# Mutating a minibinder against integrase

The target is integrase, possibly a single domain of it: MGKVVTFRTTARRDESWAVVAFTGRGTRIASIYPTRAAAEADCEWRNRQVAAYRNFLERNEIAIPRHTIRPYRRADLPRAWRPLPALGFLHGQC

The starting minibinder has 92 residues: SVDEELEALDEFLERVLEDEISEEDQIQFLSFLDIFSEEFKKMSKKERRELIKKFRKMVRKFRREIKKYGSENSFILKNFFLVLKVFLKILS

Computed backbone of the complex, before any changes:
């Protein structure tokens, strides 16, 4: 059963725009951009990439993430954080 | 034959390291995996072990080539590699 997550539609001065991956068990910051438009474009691209692999993922019972955007402070990123590929959630499946 | 398909996949992976990766390339990549899945079902236990061995070698080669050519930041190439690793685990 899905939960609706409500995000702010504007970024504060010290915030950028993050693309967030939802995997059903949690969230991960996949990428971050200075503009909303860049984050929206990447989010759409990531969802298309995941869709291209849908049959492979479903056949192998791998949960399919969805991506959305939200304002996010770059300073809040973990020290070791790196951008994730669209299928970066597969790291835990290996 | 399955050996010809594996050689074709290896050549495909070498090409995508050097070239821009298109949507058609992603479709072709998944088509290879479908072919191997179907052929794997028809194989004897001995044939399966030999295919897994060859497939593992190819995946290791691809990982080295991604690192060597500085393509490790290409998210599409990382998608291919992650899918290959998962596929190898499923076959094993």
């Amino acid at each position: 059963m899905g939960k609706v997550v409500t995000f702010r539609t504007t970024a504060r001065r010290d915030e950028s725009w993050a693309v967030v991956a939802f995997t059903g068990r949690g969230t991960r910051i996949a990428s971050i951009y200075p503009t909303r438009a860049a984050a929206e474009a990447d989010c759409e691209w990531r969802n298309r990439q995941v869709a291209a692999y849908r049959n492979f993922l479903e056949r192998n019972e791998i949960a399919i993430p969805r991506h959305t955007i939200r304002p996010y402070r770059r300073a809040d990123l973990p020290r070791a954080w790196r951008p994730l590929p669209a299928l970066g959630f597969l790291h835990g499946q290996c | 034959s399955v050996d010809e398909e594996l050689e074709a996949l290896d050549e495909f992976l070498e090409r995508v390291l050097e070239d821009e990766i298109s949507e058609e390339d992603q479709i072709q990549f998944l088509s290879f995996l479908d072919i191997f899945s179907e052929e794997f079902k028809k194989m004897s236990k001995k044939e399966r072990r030999e295919l897994i061995k060859k497939f593992r070698k190819m995946v290791r080669k691809f990982r080295r080539e991604i690192k060597k050519y500085g393509s490790e930041n290409s998210f599409i190439l990382k998608n291919f590699f992650l899918v290959l690793k998962v596929f190898l685990k499923i076959l094993s």

The site includes a helical stretch of the target carrying Asp42, Trp45, Gln49, Ala52, Tyr53, Phe56 and Asn60, and a region running from Pro85 to Cys94. The binder meets it with helix 2 (contact positions 26 to 34) and helix 4 (75 to 90). All structures and outcomes here are computed predictions, not experimental measurements.

## K78E and F87I

Problem: Do these helix 4 mutations improve on the start?

Solution: The candidate is superior by the score, and both carry forward. Glu78 still lies against target Pro85 and Ile87 against target Phe56, while binder Leu30 gains contact with target Ala52. Neither mutation can be credited alone.

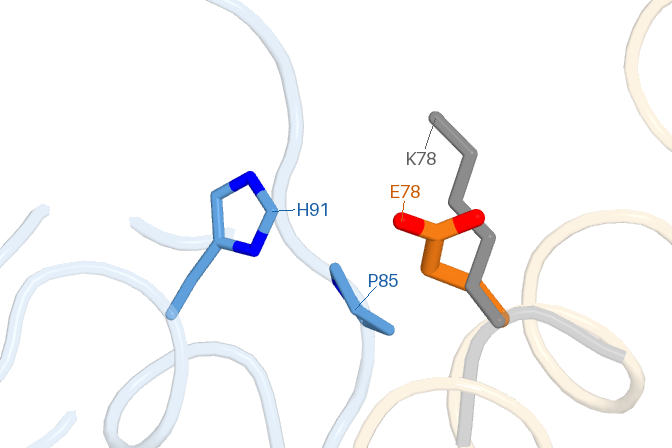
K78E near target Pro85 and His91, with the old side chain gray, the new orange and target residues blue. Throughout, dashed lines are the polar contacts of just the one model drawn; the description keeps to bonds found in a majority of the models.

## Q26I, D34N and F75R

Problem: How do these mutations compare with the best design so far?

Solution: The result is far superior by the score, and all three are kept. Arg75 leaves the target's Pro83–Pro85 stretch to form a salt bridge with its Asp42 and rest against its Trp45. Ile26 trades a hydrogen bond to target Gln49 for nonpolar contact with Tyr53. These gains plausibly outweigh the losses, which include binder position 34's salt bridge to target Arg59.

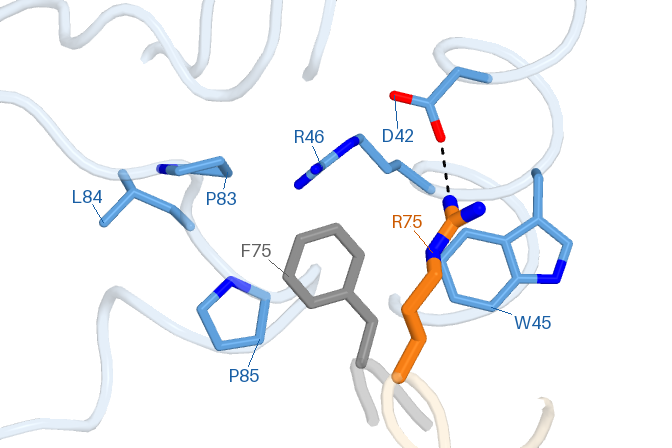
F75R with target Asp42, Trp45 and Pro85.

## I26Q and F80N

Problem: What happens when two nonpolar side chains become amides?

Solution: By the score, the candidate is far inferior, with no reliable docking. Ile26 and Phe80 both covered target Tyr53, whose ring probably prefers nonpolar neighbors. Earlier designs dock with Gln26, casting some suspicion on F80N.

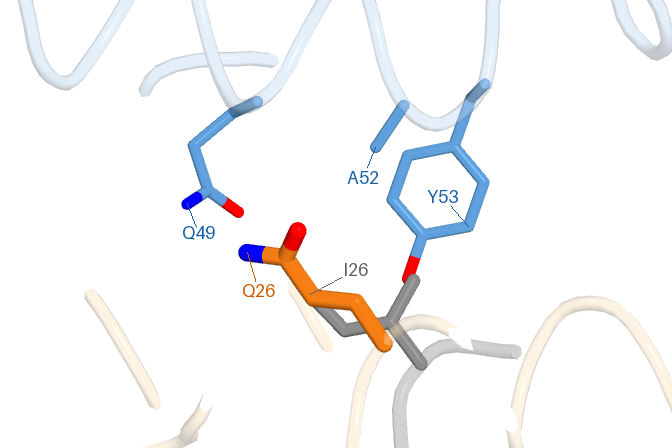
I26Q with target Gln49, Ala52 and Tyr53.

## I76L, V83A and I90K

Problem: How does helix 4 take these mutations?

Solution: This candidate is far inferior by the score. Leu76 remains peripheral, Lys90 gains a hydrogen bond to target Asn60, and Ala83 still meets target Tyr53 and Phe56. Alanine may fill that space poorly, and binder Ile26 loses target Tyr53, but the contacts leave the cause uncertain.

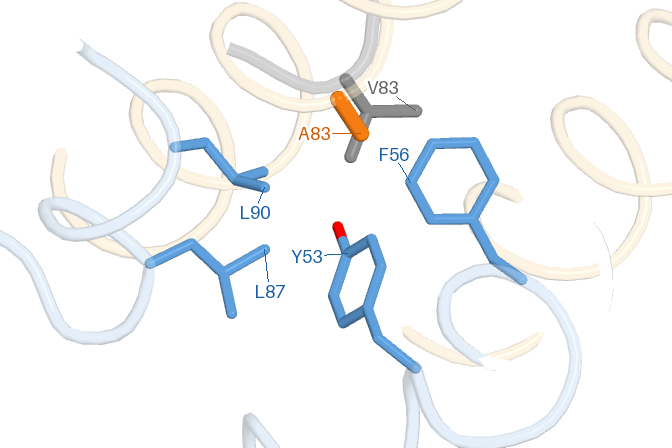
V83A with target Tyr53 and Phe56.

## R75L, E78F and V83R

Problem: What does rearranging the charges on helix 4 do?

Solution: It leaves the design far inferior by the score and its placement uncertain. Leu75 cannot form a salt bridge with target Asp42, and Arg83 brings bulk and charge where valine met target Tyr53 and Phe56. Either could be costly.

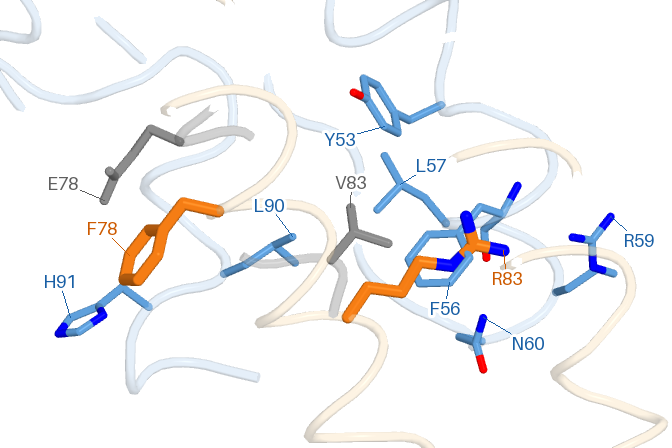
V83R and E78F overlaid on the earlier pose, with target Tyr53, Phe56 and His91.

## R75L and E78G

Problem: What if Leu75 is paired with glycine at 78?

Solution: The pair proves far inferior by the score, with no dependable binding geometry. The charged partner for target Asp42 disappears, as does the side chain against target Pro85. Glycine may also loosen the helix.

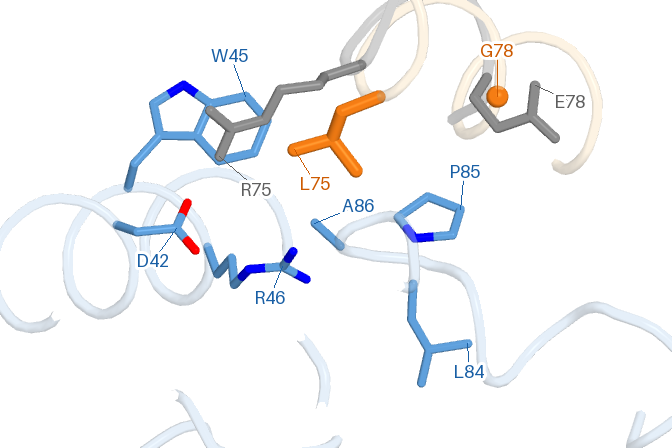
R75L and E78G overlaid on the earlier pose, with target Asp42, Trp45 and Pro85.

## I26V, N79S and I90H

Problem: How do two shorter side chains and a histidine fare?

Solution: They are far inferior by the score, and the docking is unresolved. Binder Asn79 hydrogen-bonded to target Gln49 and the backbone of target Leu87. Serine is probably too short to span both, though the other mutations may contribute.

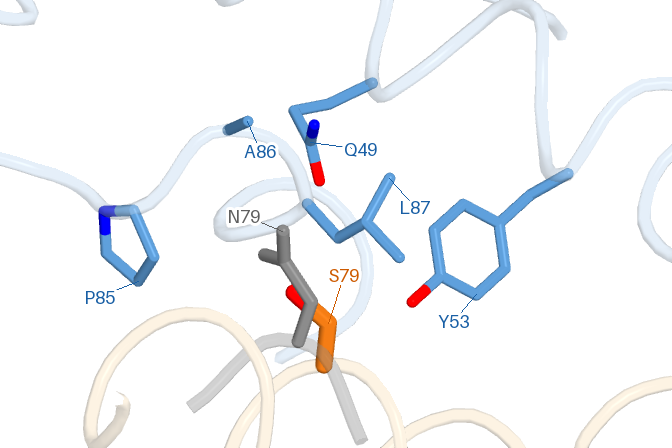
N79S overlaid on the earlier pose, with target Gln49 and Leu87.

## R75V, K89R and I90Q

Problem: What follows from mutating both ends of helix 4?

Solution: The design is far inferior by the score and cannot be placed reliably. Binder Lys89 only grazed the target, so losing Arg75's salt bridge or Ile90's contact with target Asn60 seems a likelier cause.

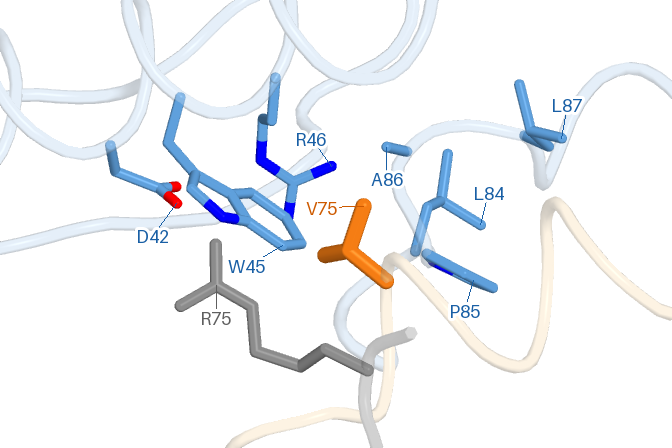
R75V overlaid on the earlier pose, with target Asp42 and Trp45.

## E23D, N79Y and V83Y

Problem: Do two tyrosines and a shorter acid suit the site?

Solution: The combination is far inferior by the score, yielding no convincing complex. Binder Glu23 had no lasting contact. The tyrosines probably crowd target Tyr53 and Phe56 while sacrificing binder Asn79's hydrogen bonds.

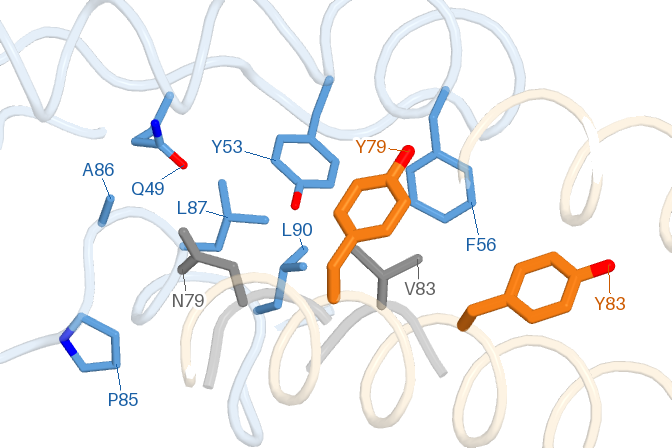
N79Y and V83Y overlaid on the earlier pose, with target Gln49, Tyr53 and Phe56.

## F32H, V86F and I90K

Problem: Do histidine, phenylalanine and lysine suit these positions?

Solution: The candidate is superior by the score and becomes the best design so far. Phe86 retains target Phe56 and Leu90 and also reaches Asn60 and Ile62, apparently filling spare room. Lys90 hydrogen-bonds to target Asn60, while position 32 stays off the interface. I90K also appears in an inferior candidate above, so its own contribution is unclear.

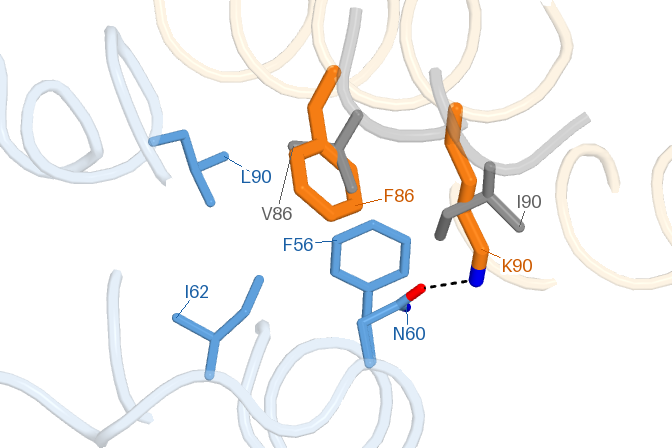
V86F and I90K with target Phe56, Asn60, Ile62 and Leu90.

## I76L, L82P and K85Y

Problem: How does helix 4 respond to this trio?

Solution: By the score it is far inferior, and no trustworthy pose emerges. Proline probably distorts the helix where Leu82 met target Pro85 and Leu87. The other two positions only brushed the target.

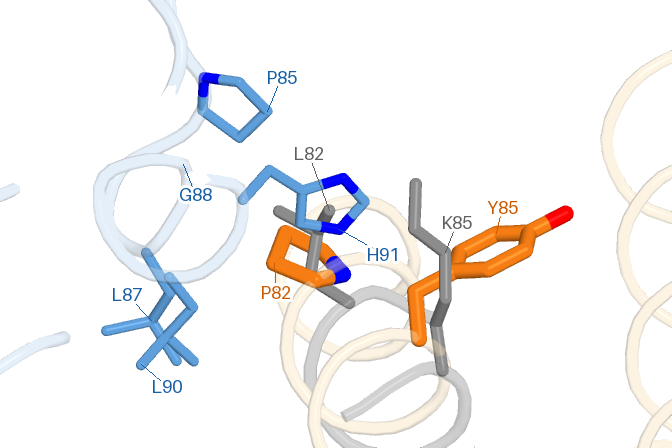
L82P and K85Y with target Pro85, Leu87 and His91.

## F80K and K89R

Problem: What is the effect of these basic side chains?

Solution: They make the candidate far inferior by the score, with uncertain docking. K89R is conservative and peripheral, so the likelier cause is putting a charge where Phe80 lay against target Tyr53.

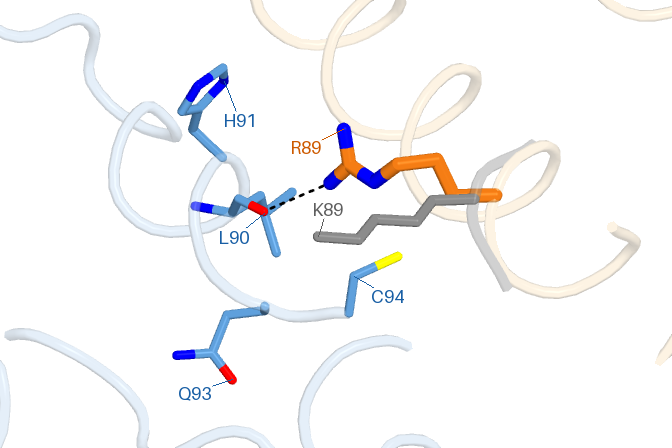
K89R with target Gln93 and Cys94.

## L30M and R75I

Problem: Does a nonpolar mutation in each contacting helix help?

Solution: The result is far inferior by the score and lacks a settled pose. Ile75 cannot pair with the charge of target Asp42, and flexible Met30 may fit target Tyr53 and Phe56 less well than leucine.

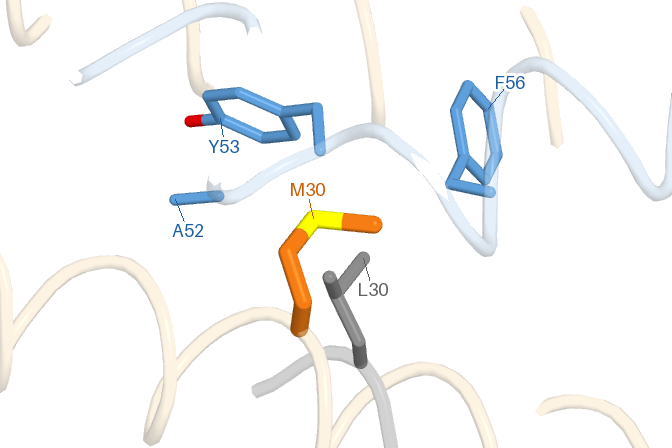
L30M with target Ala52, Tyr53 and Phe56.

## E72M, R75K and F80M

Problem: What do two methionines and a lysine change?

Solution: The candidate is about level by the score and is not adopted. Lys75 preserves the contacts with target Asp42 and Trp45, suggesting that either long, positive side chain serves. Met80 only skims target Tyr53, so close aromatic contact there seems dispensable. Position 72 remains uninvolved.

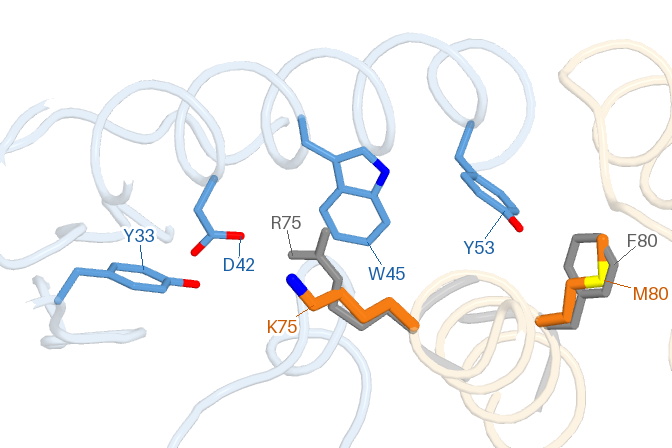
R75K and F80M with target Asp42, Trp45 and Tyr53.

## I26M, L30Q and L82Y

Problem: What comes of replacing three branched side chains?

Solution: The design is far inferior by the score. Met26 keeps its predecessor's contacts, and Gln30 adds hydrogen bonds to the target backbone. However, Tyr82 leaves target Leu87 for Gly88 and His91, binder Asn79 loses its backbone bond, and binder Phe86 loses target Phe56 and Asn60. The larger ring may displace helix 4.

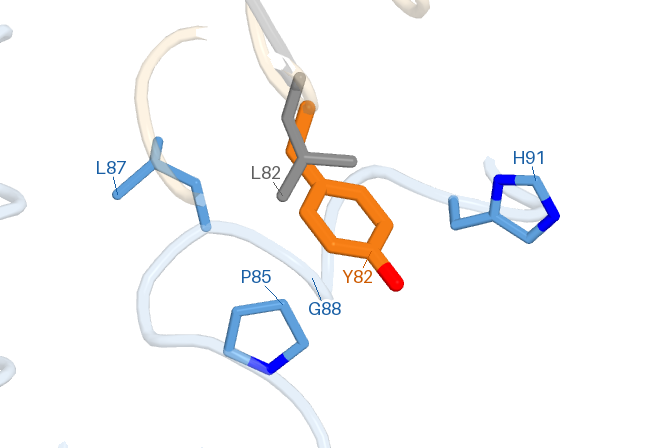
L82Y with target Pro85, Leu87, Gly88 and His91.

## V83K, F86Y and I87V

Problem: How do these neighboring mutations perform?

Solution: Together they are far inferior by the score, with no credible placement. All three original side chains touched target Phe56, and burying lysine's charge beside that ring is a plausible penalty.

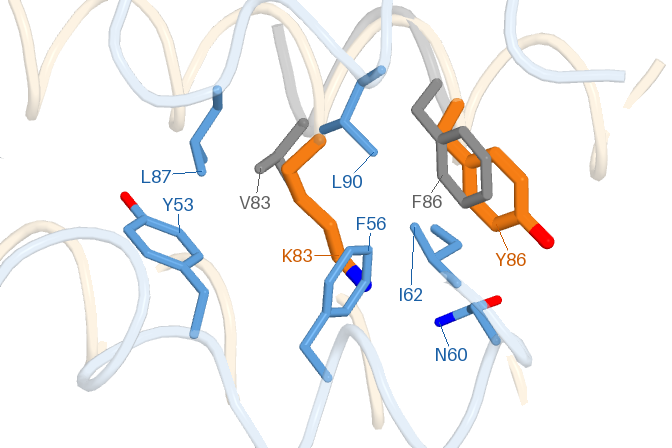
F86Y and V83K overlaid on the earlier pose, with target Tyr53, Phe56 and Ile62.

## R75I and F86Y

Problem: What happens when these two mutations are combined?

Solution: The candidate is far inferior by the score. Tyr86 keeps phenylalanine's contacts and Ile75 still touches target Trp45, but the salt bridge to target Asp42 vanishes, and binder Phe29 loses target Tyr53. The missing charge is the likeliest cause, though tyrosine's hydroxyl could also matter.

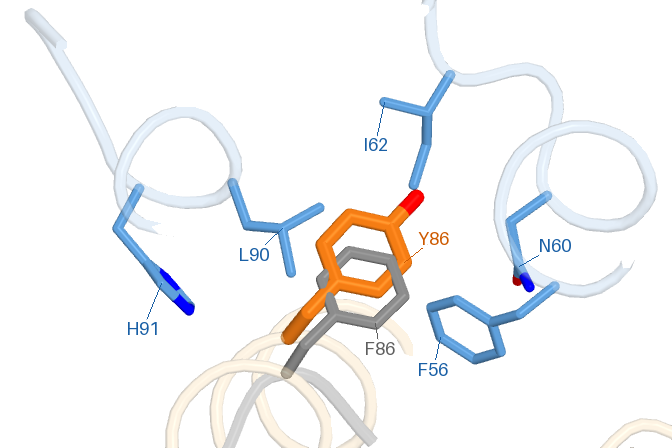
F86Y with target Phe56, Asn60, Ile62 and Leu90.

## What this target wants

The overall best design carries Q26I, F32H, D34N, F75R, K78E, V86F, F87I and I90K. It is far superior to the start by the score, and its interface is predicted with confidence.

Final sequence: SVDEELEALDEFLERVLEDEISEEDIIQFLSHLNIFSEEFKKMSKKERRELIKKFRKMVRKFRREIKKYGSENSRILENFFLVLKFILKKLS

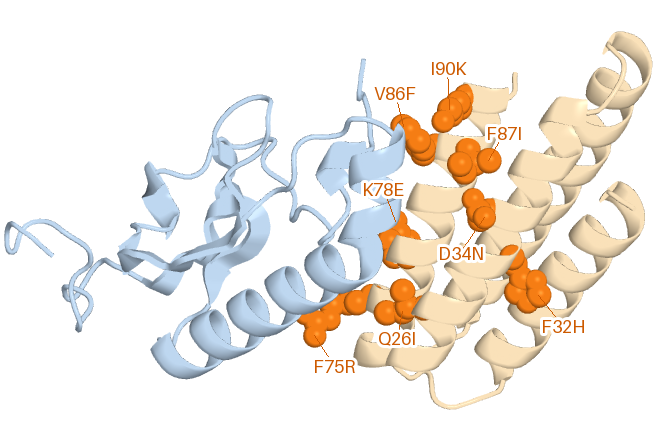
The final complex, with the target pale blue, the binder pale orange and mutated side chains as orange spheres.

The predictions favor a nonpolar face over target Tyr53 and Phe56, built from binder Ile26, Phe29, Leu30, Phe80, Val83 and Ile87, with methionine apparently acceptable at 80. Binder Phe86 extends this face toward target Ile62, and binder Leu82 covers target Pro85 and Leu87.

They also favor polar anchors: arginine or lysine at 75 for target Asp42, asparagine at 79 for target Gln49 and the Leu87 backbone, and possibly lysine at 90 for target Asn60.

Because the mutations come in groups, individual effects remain inferences. With that caution, the predictions argue against an uncharged 75, a polar or charged 80, proline or tyrosine at 82, and shrinking, enlarging or charging Val83. Extra hydrogen bonds do not appear to make up for disturbed packing.